The site on this target, a PAS domain-containing protein from Rhodospirillales, posed a problem of mixed chemistry: a binder had to cover exposed leucines and prolines while accommodating the hydroxyl groups and charges among them. The direction of every change in binding below came from computation, as did the structures, and no experiment confirmed either.

Target sequence: MADRPYRDFERADQAQTDKARLLFEYWLRLKRNGRPGPRTAFDPTEVPALLSSLLLGDIEADPFRVFFRLVGTKVAAFSRLDFSGRYLDALDYKGRDSIEWLECYRTLHATQIGIIGVNRVTWPDEAPMEYEFALLPLERDGDPAGSFIAIEVYDQLDPHLIEEMPEVRVFPNG

Starting minibinder: SVKEEQKKKFLIIADNAKNVQDALDDIQIYVTFKVIVFNSEEVKVAKKLYDKIEKVFGGNEDLSKEDLKEFIKAL

Folding the sequences together gives this model.
């Protein structure tokens, strides 16, 4: 259906935000022979302004599951949950999203084409919020979309709401 | 060297950050990314450098972003 809140991300000018466009442009430079570049080639200091807005994760098959490895500090603050080290299907997430995330990740994995869209989140007893997101596949262990790098951009669609969100401090890692 | 390479990466991040706390958070994100994606001497060096920085600058509002950049250069 042509009325989904997301589409194949094939050109940089499809991005509404500068951050999503910059991530796509960098990701394009990593592609090899028309296929997603390896996760090991992704260097976040090539896009230092994006660090707090990034997500990194793995896609598992049989059963199909999405595992979040790294969640940027702005993403954790907006989501009111640091979901690093958790599966998508096991989150204690209280928002109501317009994006059907599991099907979005299934599409990403099946097509190996990036996805660009706008998610609308409704929190209990609050006004809805919107943000632009991008999902970009990365090769992992022979799977051309076995991993992903993603971005959520809050400041260019509704920056005042984003600036008032609580910040999540630090990832629990070594 | 590996150490000098990681110091350069940290300076790129610190230069881009609005303040010290954002710089520390972004450096930690970078180091976490390296731990997840790589298993190498580079990762060990980056972690050691970050630990030294965090010990001095974590929660210390008396220090500036310029103090942080000079500390990183001197590591």
């Amino acid at each position: 259906m042509a009325d989904r809140p997301y589409r194949d991300f094939e050109r940089a000018d499809q991005a509404q935000t500068d951050k999503a466009r910059l991530l796509f442009e960098y990701w394009l430079r990593l592609k090899r022979n028309g296929r997603p570049g390896p996760r090991t080639a992704f260097d976040p200091t090539e896009v230092p302004a994006l660090l707090s807005s990034l997500l990194l994760g793995d896609i598992e098959a049989d059963p199909f599951r999405v595992f979040f490895r790294l969640v940027g500090t702005k993403v954790a603050a907006f989501s009111r949950l640091d979901f690093s080290g958790r599966y998508l299907d096991a989150l204690d997430y209280k928002g109501r999203d317009s994006i059907e995330w599991l099907e979005c990740y299934r599409t990403l994995h099946a097509t190996q084409i990036g996805i660009i869209g706008v998610n609308r989140v409704t929190w209990p007893d609050e006004a809805p919020m919107e943000y632009e997101f991008a999902l970009l596949p990365l090769e992992r262990d022979g799977d051309p979309a076995g991993s992903f790098i993603a971005i959520e951009v809050y400041d260019q669609l509704d920056p005042h709401l984003i600036e008032e969100m609580p910040e999540v401090r630090v990832f629990p890692n070594g | 060297s590996v150490k000098e390479e990681q110091k350069k990466k940290f300076l790129i991040i610190a230069d881009n950050a609005k303040n010290v706390q954002d710089a520390l958070d972004d450096i930690q994100i970078y180091v976490t990314f390296k731990v997840i994606v790589f298993n190498s001497e580079e990762v060990k060096v980056a972690k050691k450098l970050y630990d030294k920085i965090e010990k001095v600058f974590g929660g210390n509002e008396d220090l500036s972003k310029e103090d942080l950049k000079e500390f990183i250069k001197a590591l």

The binder's first helix lay along target residues 43 to 51. Its second helix crossed the target's Phe42, Pro44 and Leu51 and the strand residues Leu56 and Leu70. Each step was built on and compared with the incumbent, the best design so far, initially the starting one. Edits always refer to the binder.

## Step 1: first helix

With p.Lys9Glu+p.Asn16Lys, predicted binding was much weaker, and no reliable complex emerged. Binder Lys9 had formed a salt bridge with target Asp43, and binder Asn16 a hydrogen bond to the backbone of target Ala49. Glutamate probably faced like-charge repulsion, though the two edits could not be separated.

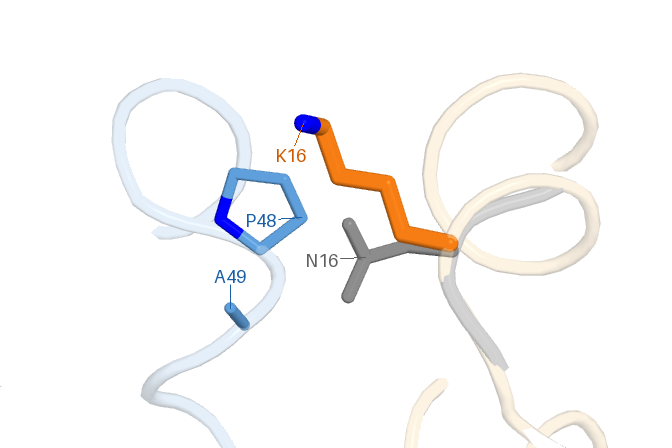
The p.Asn16Lys edit, overlaid on the earlier pose near Pro48 and Ala49, with the old side chain gray, the new one orange and target residues blue. Here and below, any dashes link polar atoms that lie close in one sampled model; the discussion ignores those that don't recur across predictions.

## Step 2: three isoleucines

The edits p.Ile13Leu+p.Ile29Thr+p.Ile36Asp greatly weakened predicted binding and left the placement uncertain. Binder Ile13 and Ile29 had shared target Leu51, while Ile29 and Ile36 shared target Leu70. Burying a hydroxyl and a carboxylate against leucines would plausibly be costly.

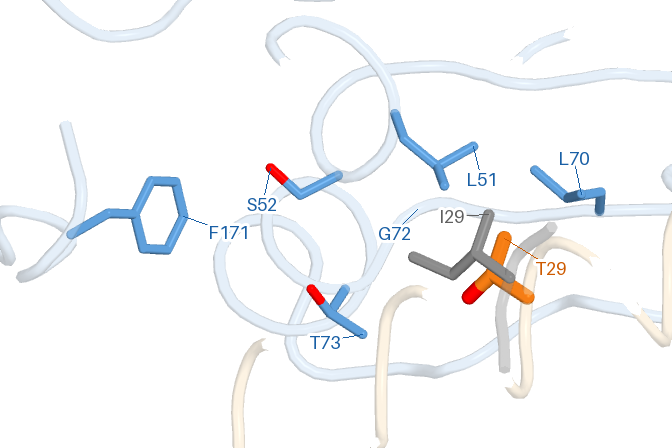
The p.Ile29Thr edit with target Leu51, Ser52 and Leu70.

## Step 3: positions 9 and 38

Predicted binding was far weaker for p.Lys9Met+p.Phe38Trp, again without a dependable model. Methionine kept lysine's reach but lacked a charge to pair with target Asp43. Tryptophan may also have been too bulky for the loop position beside target Thr40.

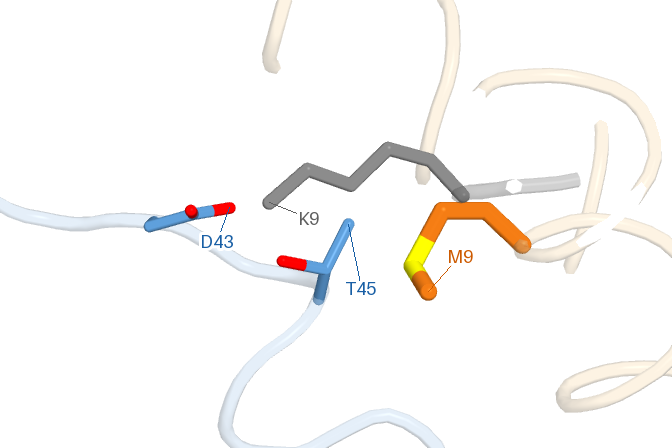
The p.Lys9Met edit with target Asp43 and Thr45.

## Step 4: aromatic rings

The combination p.Asn16Tyr+p.Phe33Trp+p.Ile36Phe gave weaker predicted binding. Binder Tyr16 touched target Pro48 but lost the bond to Ala49. Binder Trp33 gained a hydrogen bond to the backbone of target Phe42 but left Leu70, and binder Phe36 retained only target Arg69. The larger rings apparently covered the strand leucines less well.

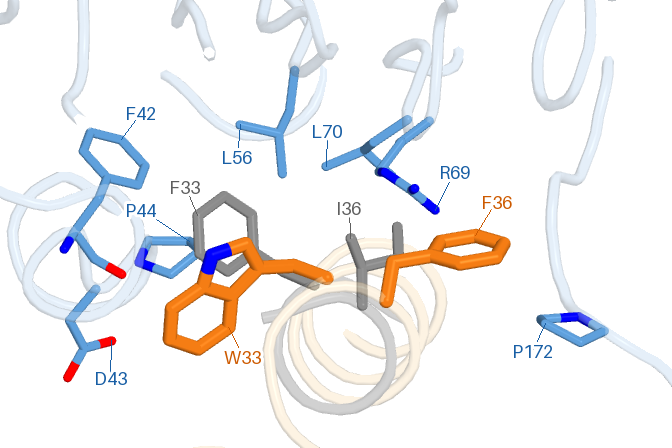
The p.Phe33Trp and p.Ile36Phe edits with target Phe42, Leu56, Arg69 and Leu70.

## Step 5: positions 13 and 37

After p.Ile13Met+p.Val37Thr, predicted binding became much weaker. Binder Met13 still met target Thr45 and Leu51, whereas Thr37 kept target Arg39 but lost Thr40. Elsewhere, binder Lys9 and Asn16 lost their hydrogen bonds and Ile36 left target Leu70, suggesting that modest changes had unsettled both helices.

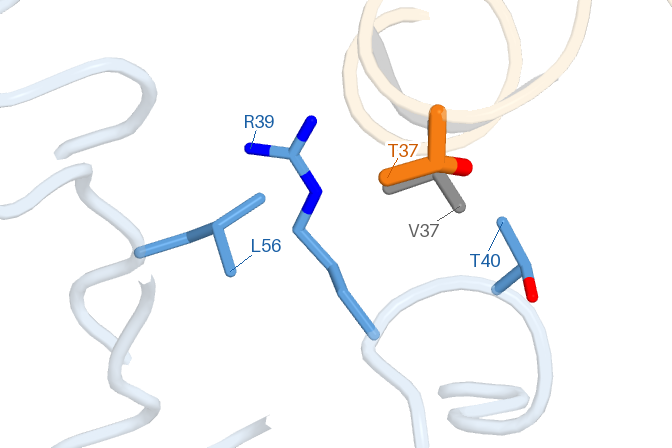
The p.Val37Thr edit with target Arg39, Thr40 and Leu56.

## Step 6: loop and outlying positions

With p.Val35Thr+p.Phe38His+p.Lys47Gln, predicted binding was stronger, and this design became the incumbent. Binder positions 35 and 47 had no lasting target contact before or after. Binder His38 only grazed target Thr40, which Phe38 had rested against, and binder Val37 lost that partner too. The contacts did not explain the gain.

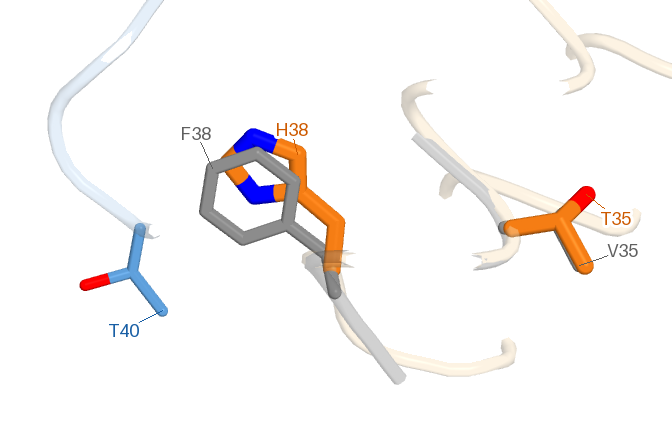
The p.Phe38His and p.Val35Thr edits with target Thr40.

## Step 7: second and fourth helices

The pair p.Lys34Met+p.Phe71Tyr made predicted binding much stronger and was carried forward as well. Neither position steadily touched the target in either design. Binder Val37 and His38 settled against target Thr40, while binder Lys9 lost its hydrogen bond to target Thr45. An indirect effect through the binder's fold was possible, but neither edit could be credited alone.

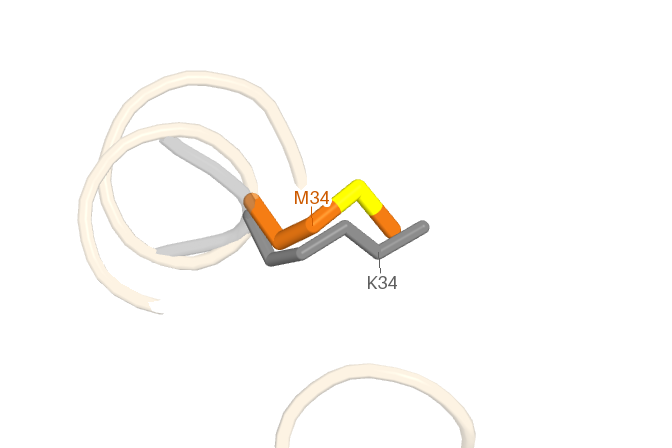
The p.Lys34Met edit, with no target residue near enough to be drawn.

## Step 8: positions 16, 29 and 37

Much weaker predicted binding followed p.Asn16Ile+p.Ile29Tyr+p.Val37Ala. Binder Ile16 could not hydrogen-bond to target Ala49, and the shorter Ala37 no longer reached target Thr40. Binder Tyr29 spread to target Val71 and Gly72 and bonded to the Leu54 backbone, but Ile36 slipped off target Leu70. The new contacts seemingly did not repay those lost.

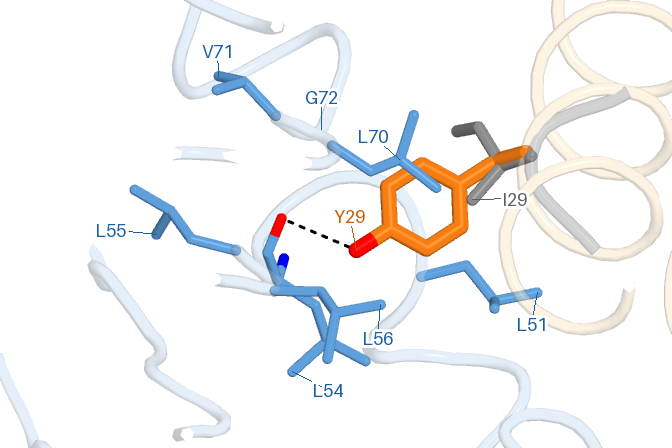
The p.Ile29Tyr edit with target Leu51, Leu54, Leu70, Val71 and Gly72.

## Step 9: positions 16, 26 and 32

For p.Asn16Val+p.Asp26Ser+p.Thr32Ile, predicted binding was weaker. Binder Ser26 and Ile32 preserved the contacts with target Leu51 and Leu70, respectively. Binder Val16 still lay against target Pro48 and Ala49 but had no hydrogen-bond donor in its side chain. That was a plausible cost, which a new bond between binder Asp25 and target Thr73 apparently did not offset.

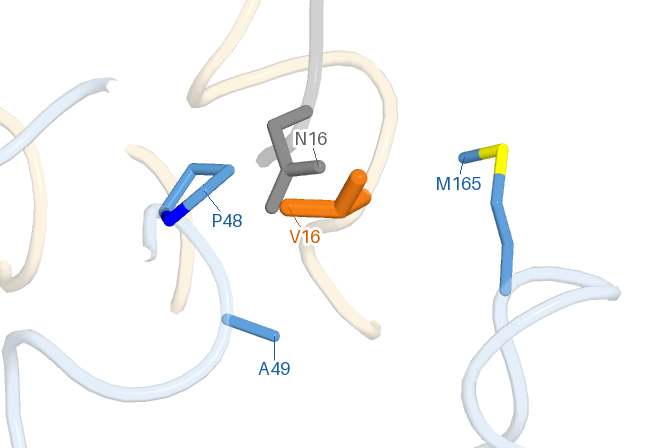
The p.Asn16Val edit with target Pro48, Ala49 and Met165.

## Step 10: one face of the first helix

The set p.Lys9Asp+p.Ile13Asn+p.Asn16Met left predicted binding far weaker, with no trustworthy binding mode. Each edit inverted the local chemistry: an acid replaced the partner of target Asp43, an amide replaced the hydrocarbon against target Leu51, and a nonpolar chain replaced the donor to target Ala49. Any of these could have contributed.

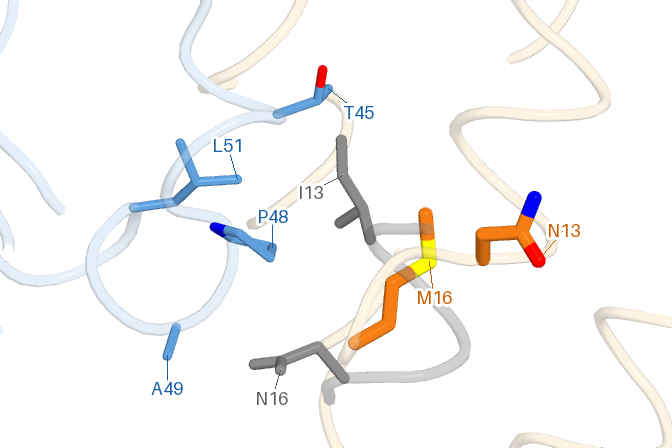
The p.Asn16Met and p.Ile13Asn edits, overlaid on the earlier pose, with target Thr45, Pro48, Ala49 and Leu51.

## Step 11: second helix and loop

Introducing p.Phe33Lys+p.Ile36Tyr+p.His38Tyr sharply weakened predicted binding, and the binder could not be placed with confidence. Binder Phe33 had spanned target Phe42, Pro44, Leu56 and Leu70, a nonpolar surface likely to disfavor lysine. Tyrosine at 36 may have fitted poorly, as phenylalanine seemed to in step 4.

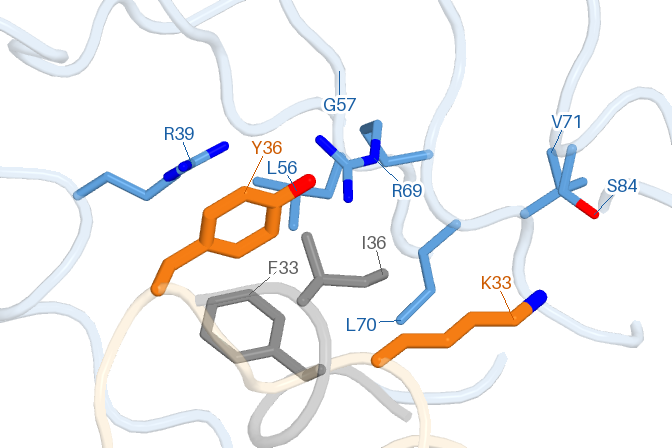
The p.Phe33Lys and p.Ile36Tyr edits, overlaid on the earlier pose, with target Arg39, Leu56, Arg69 and Leu70.

## Step 12: two charged residues

Predicted binding was essentially unchanged by p.Asp25Asn+p.Lys48Glu, so the incumbent stayed. Binder Asn25 touched target Thr73 as aspartate had, suggesting that this contact needed no charge. Binder position 48, in the third helix, made no steady contact with either charge.

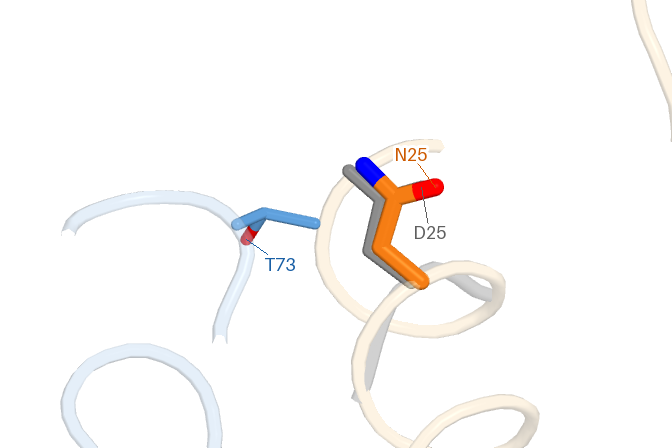
The p.Asp25Asn edit with target Thr73.

## Step 13: positions 13 and 16

With p.Ile13Leu+p.Asn16Phe, predicted binding turned much weaker. Binder Leu13 kept its partners and added target Pro48, but Phe16 lost target Ala49 and its hydrogen bond. Binder Ile29 and Val37 also parted from target Ser52 and Thr40, respectively. The missing bond was again a suspect, though every replacement of Ile13 had also accompanied a large drop.

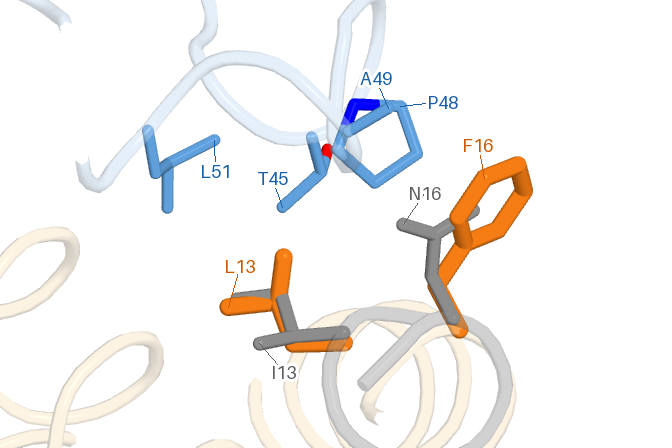
The p.Ile13Leu and p.Asn16Phe edits with target Thr45, Pro48, Ala49 and Leu51.

## Step 14: positions 25, 32 and 38

The edits p.Asp25His+p.Thr32Ile+p.His38Gly produced far weaker predicted binding. Binder His25 merely brushed target Thr73 and Phe171, and Gly38 had no side chain to offer target Thr40. Binder Ile32 stayed against target Leu70, but Ile36 left it and picked up Arg39. The second helix may have shifted once the contacts at both ends loosened.

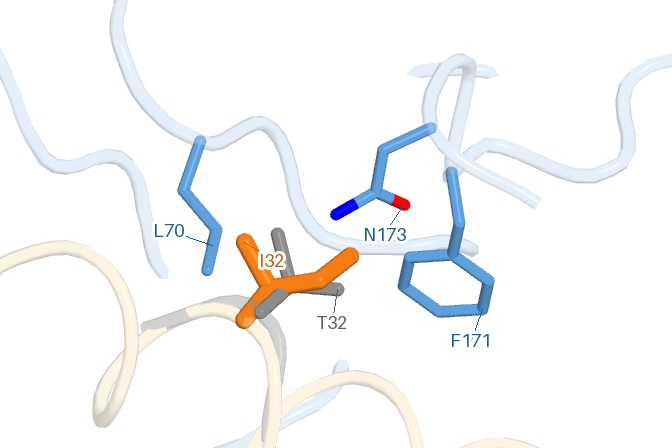
The p.Thr32Ile edit, with the old binder overlaid on the new pose, near target Leu70, Phe171 and Asn173.

## Step 15: first helix and following loop

The trio p.Lys3Leu+p.Asn16Ser+p.Lys18Gly left predicted binding about level, and the incumbent was retained. Binder positions 3 and 18 remained without stable target contacts. Binder Ser16 touched target Pro48 and, unlike the earlier replacements, showed the hydrogen bond to Ala49. This supported the inference that a small donor suited the position.

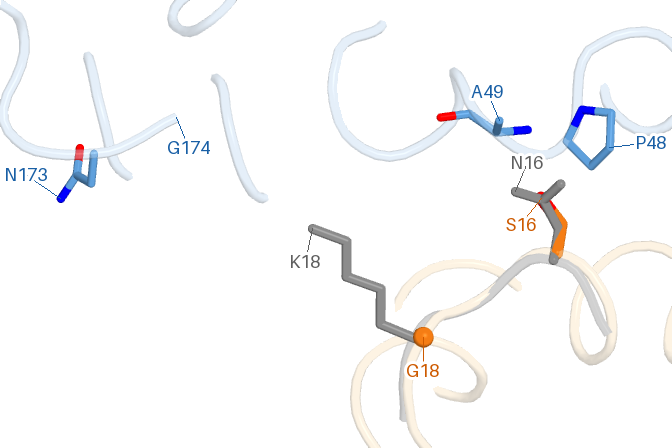
The p.Asn16Ser and p.Lys18Gly edits with target Pro48, Ala49, Asn173 and Gly174.

## Step 16: positions 16, 33 and 46

No real change in predicted binding came from p.Asn16Ser+p.Phe33Trp+p.Ala46Leu, which was not carried forward. Binder Ser16 again bonded to target Ala49, and Leu46 made no steady contact. Binder Trp33 kept all of phenylalanine's partners and added target Ile149, although Ile36 lost target Leu56. Tryptophan thus seemed tolerable, pointing toward its companion edits for the decline in step 4.

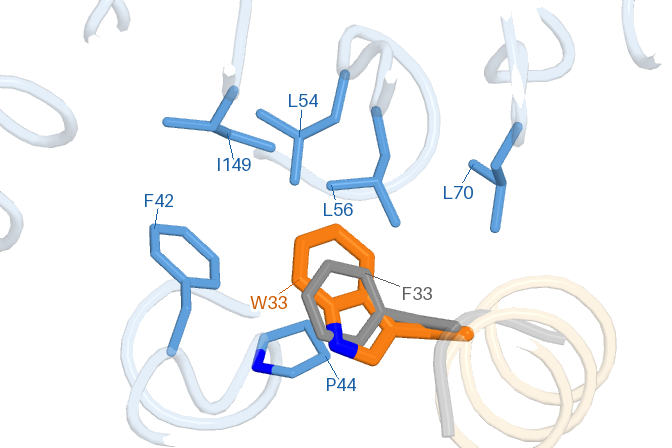
The p.Phe33Trp edit with target Phe42, Pro44, Leu56, Leu70 and Ile149.

## The resulting design

The best design overall was that of step 7, carrying p.Lys34Met+p.Val35Thr+p.Phe38His+p.Lys47Gln+p.Phe71Tyr. Its predicted binding was much stronger than the starting design's, and its interface was modelled with confidence.

Final sequence: SVKEEQKKKFLIIADNAKNVQDALDDIQIYVTFMTIVHNSEEVKVAQKLYDKIEKVFGGNEDLSKEDLKEYIKAL

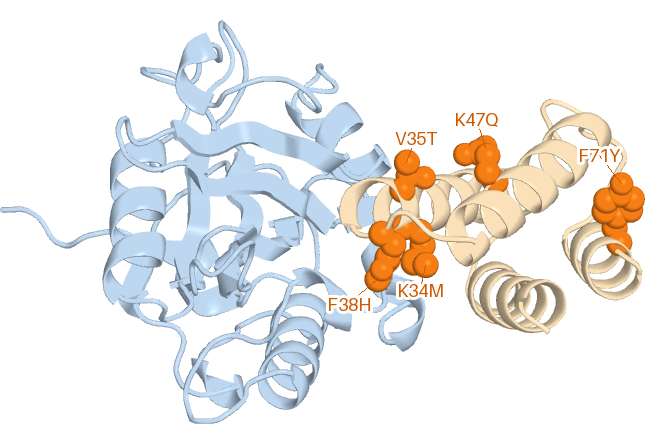
The whole final complex, with the target pale blue, the binder pale orange and side chains that differ from the start as orange spheres.

On the binder's first helix, the predictions favored a positive charge at 9 for target Asp43, isoleucine at 13 against target Leu51, and asparagine or serine at 16 for the target's Ala49 backbone. On the second, they favored an aromatic ring at 33 and branched aliphatic residues at 29, 36 and 37, covering the target's leucines and reaching its Arg39 and Thr40. Aspartate or asparagine served at binder position 25, and histidine at 38.

Because edits always came in groups, these preferences remained inferences. The predictions argued against removing the charge at binder position 9, putting nonpolar or bulky residues at 16, placing charges on the leucine patch, and using rings at 29 or 36. They favored preserving this contact face while varying the positions outside it, where most of the retained edits lay.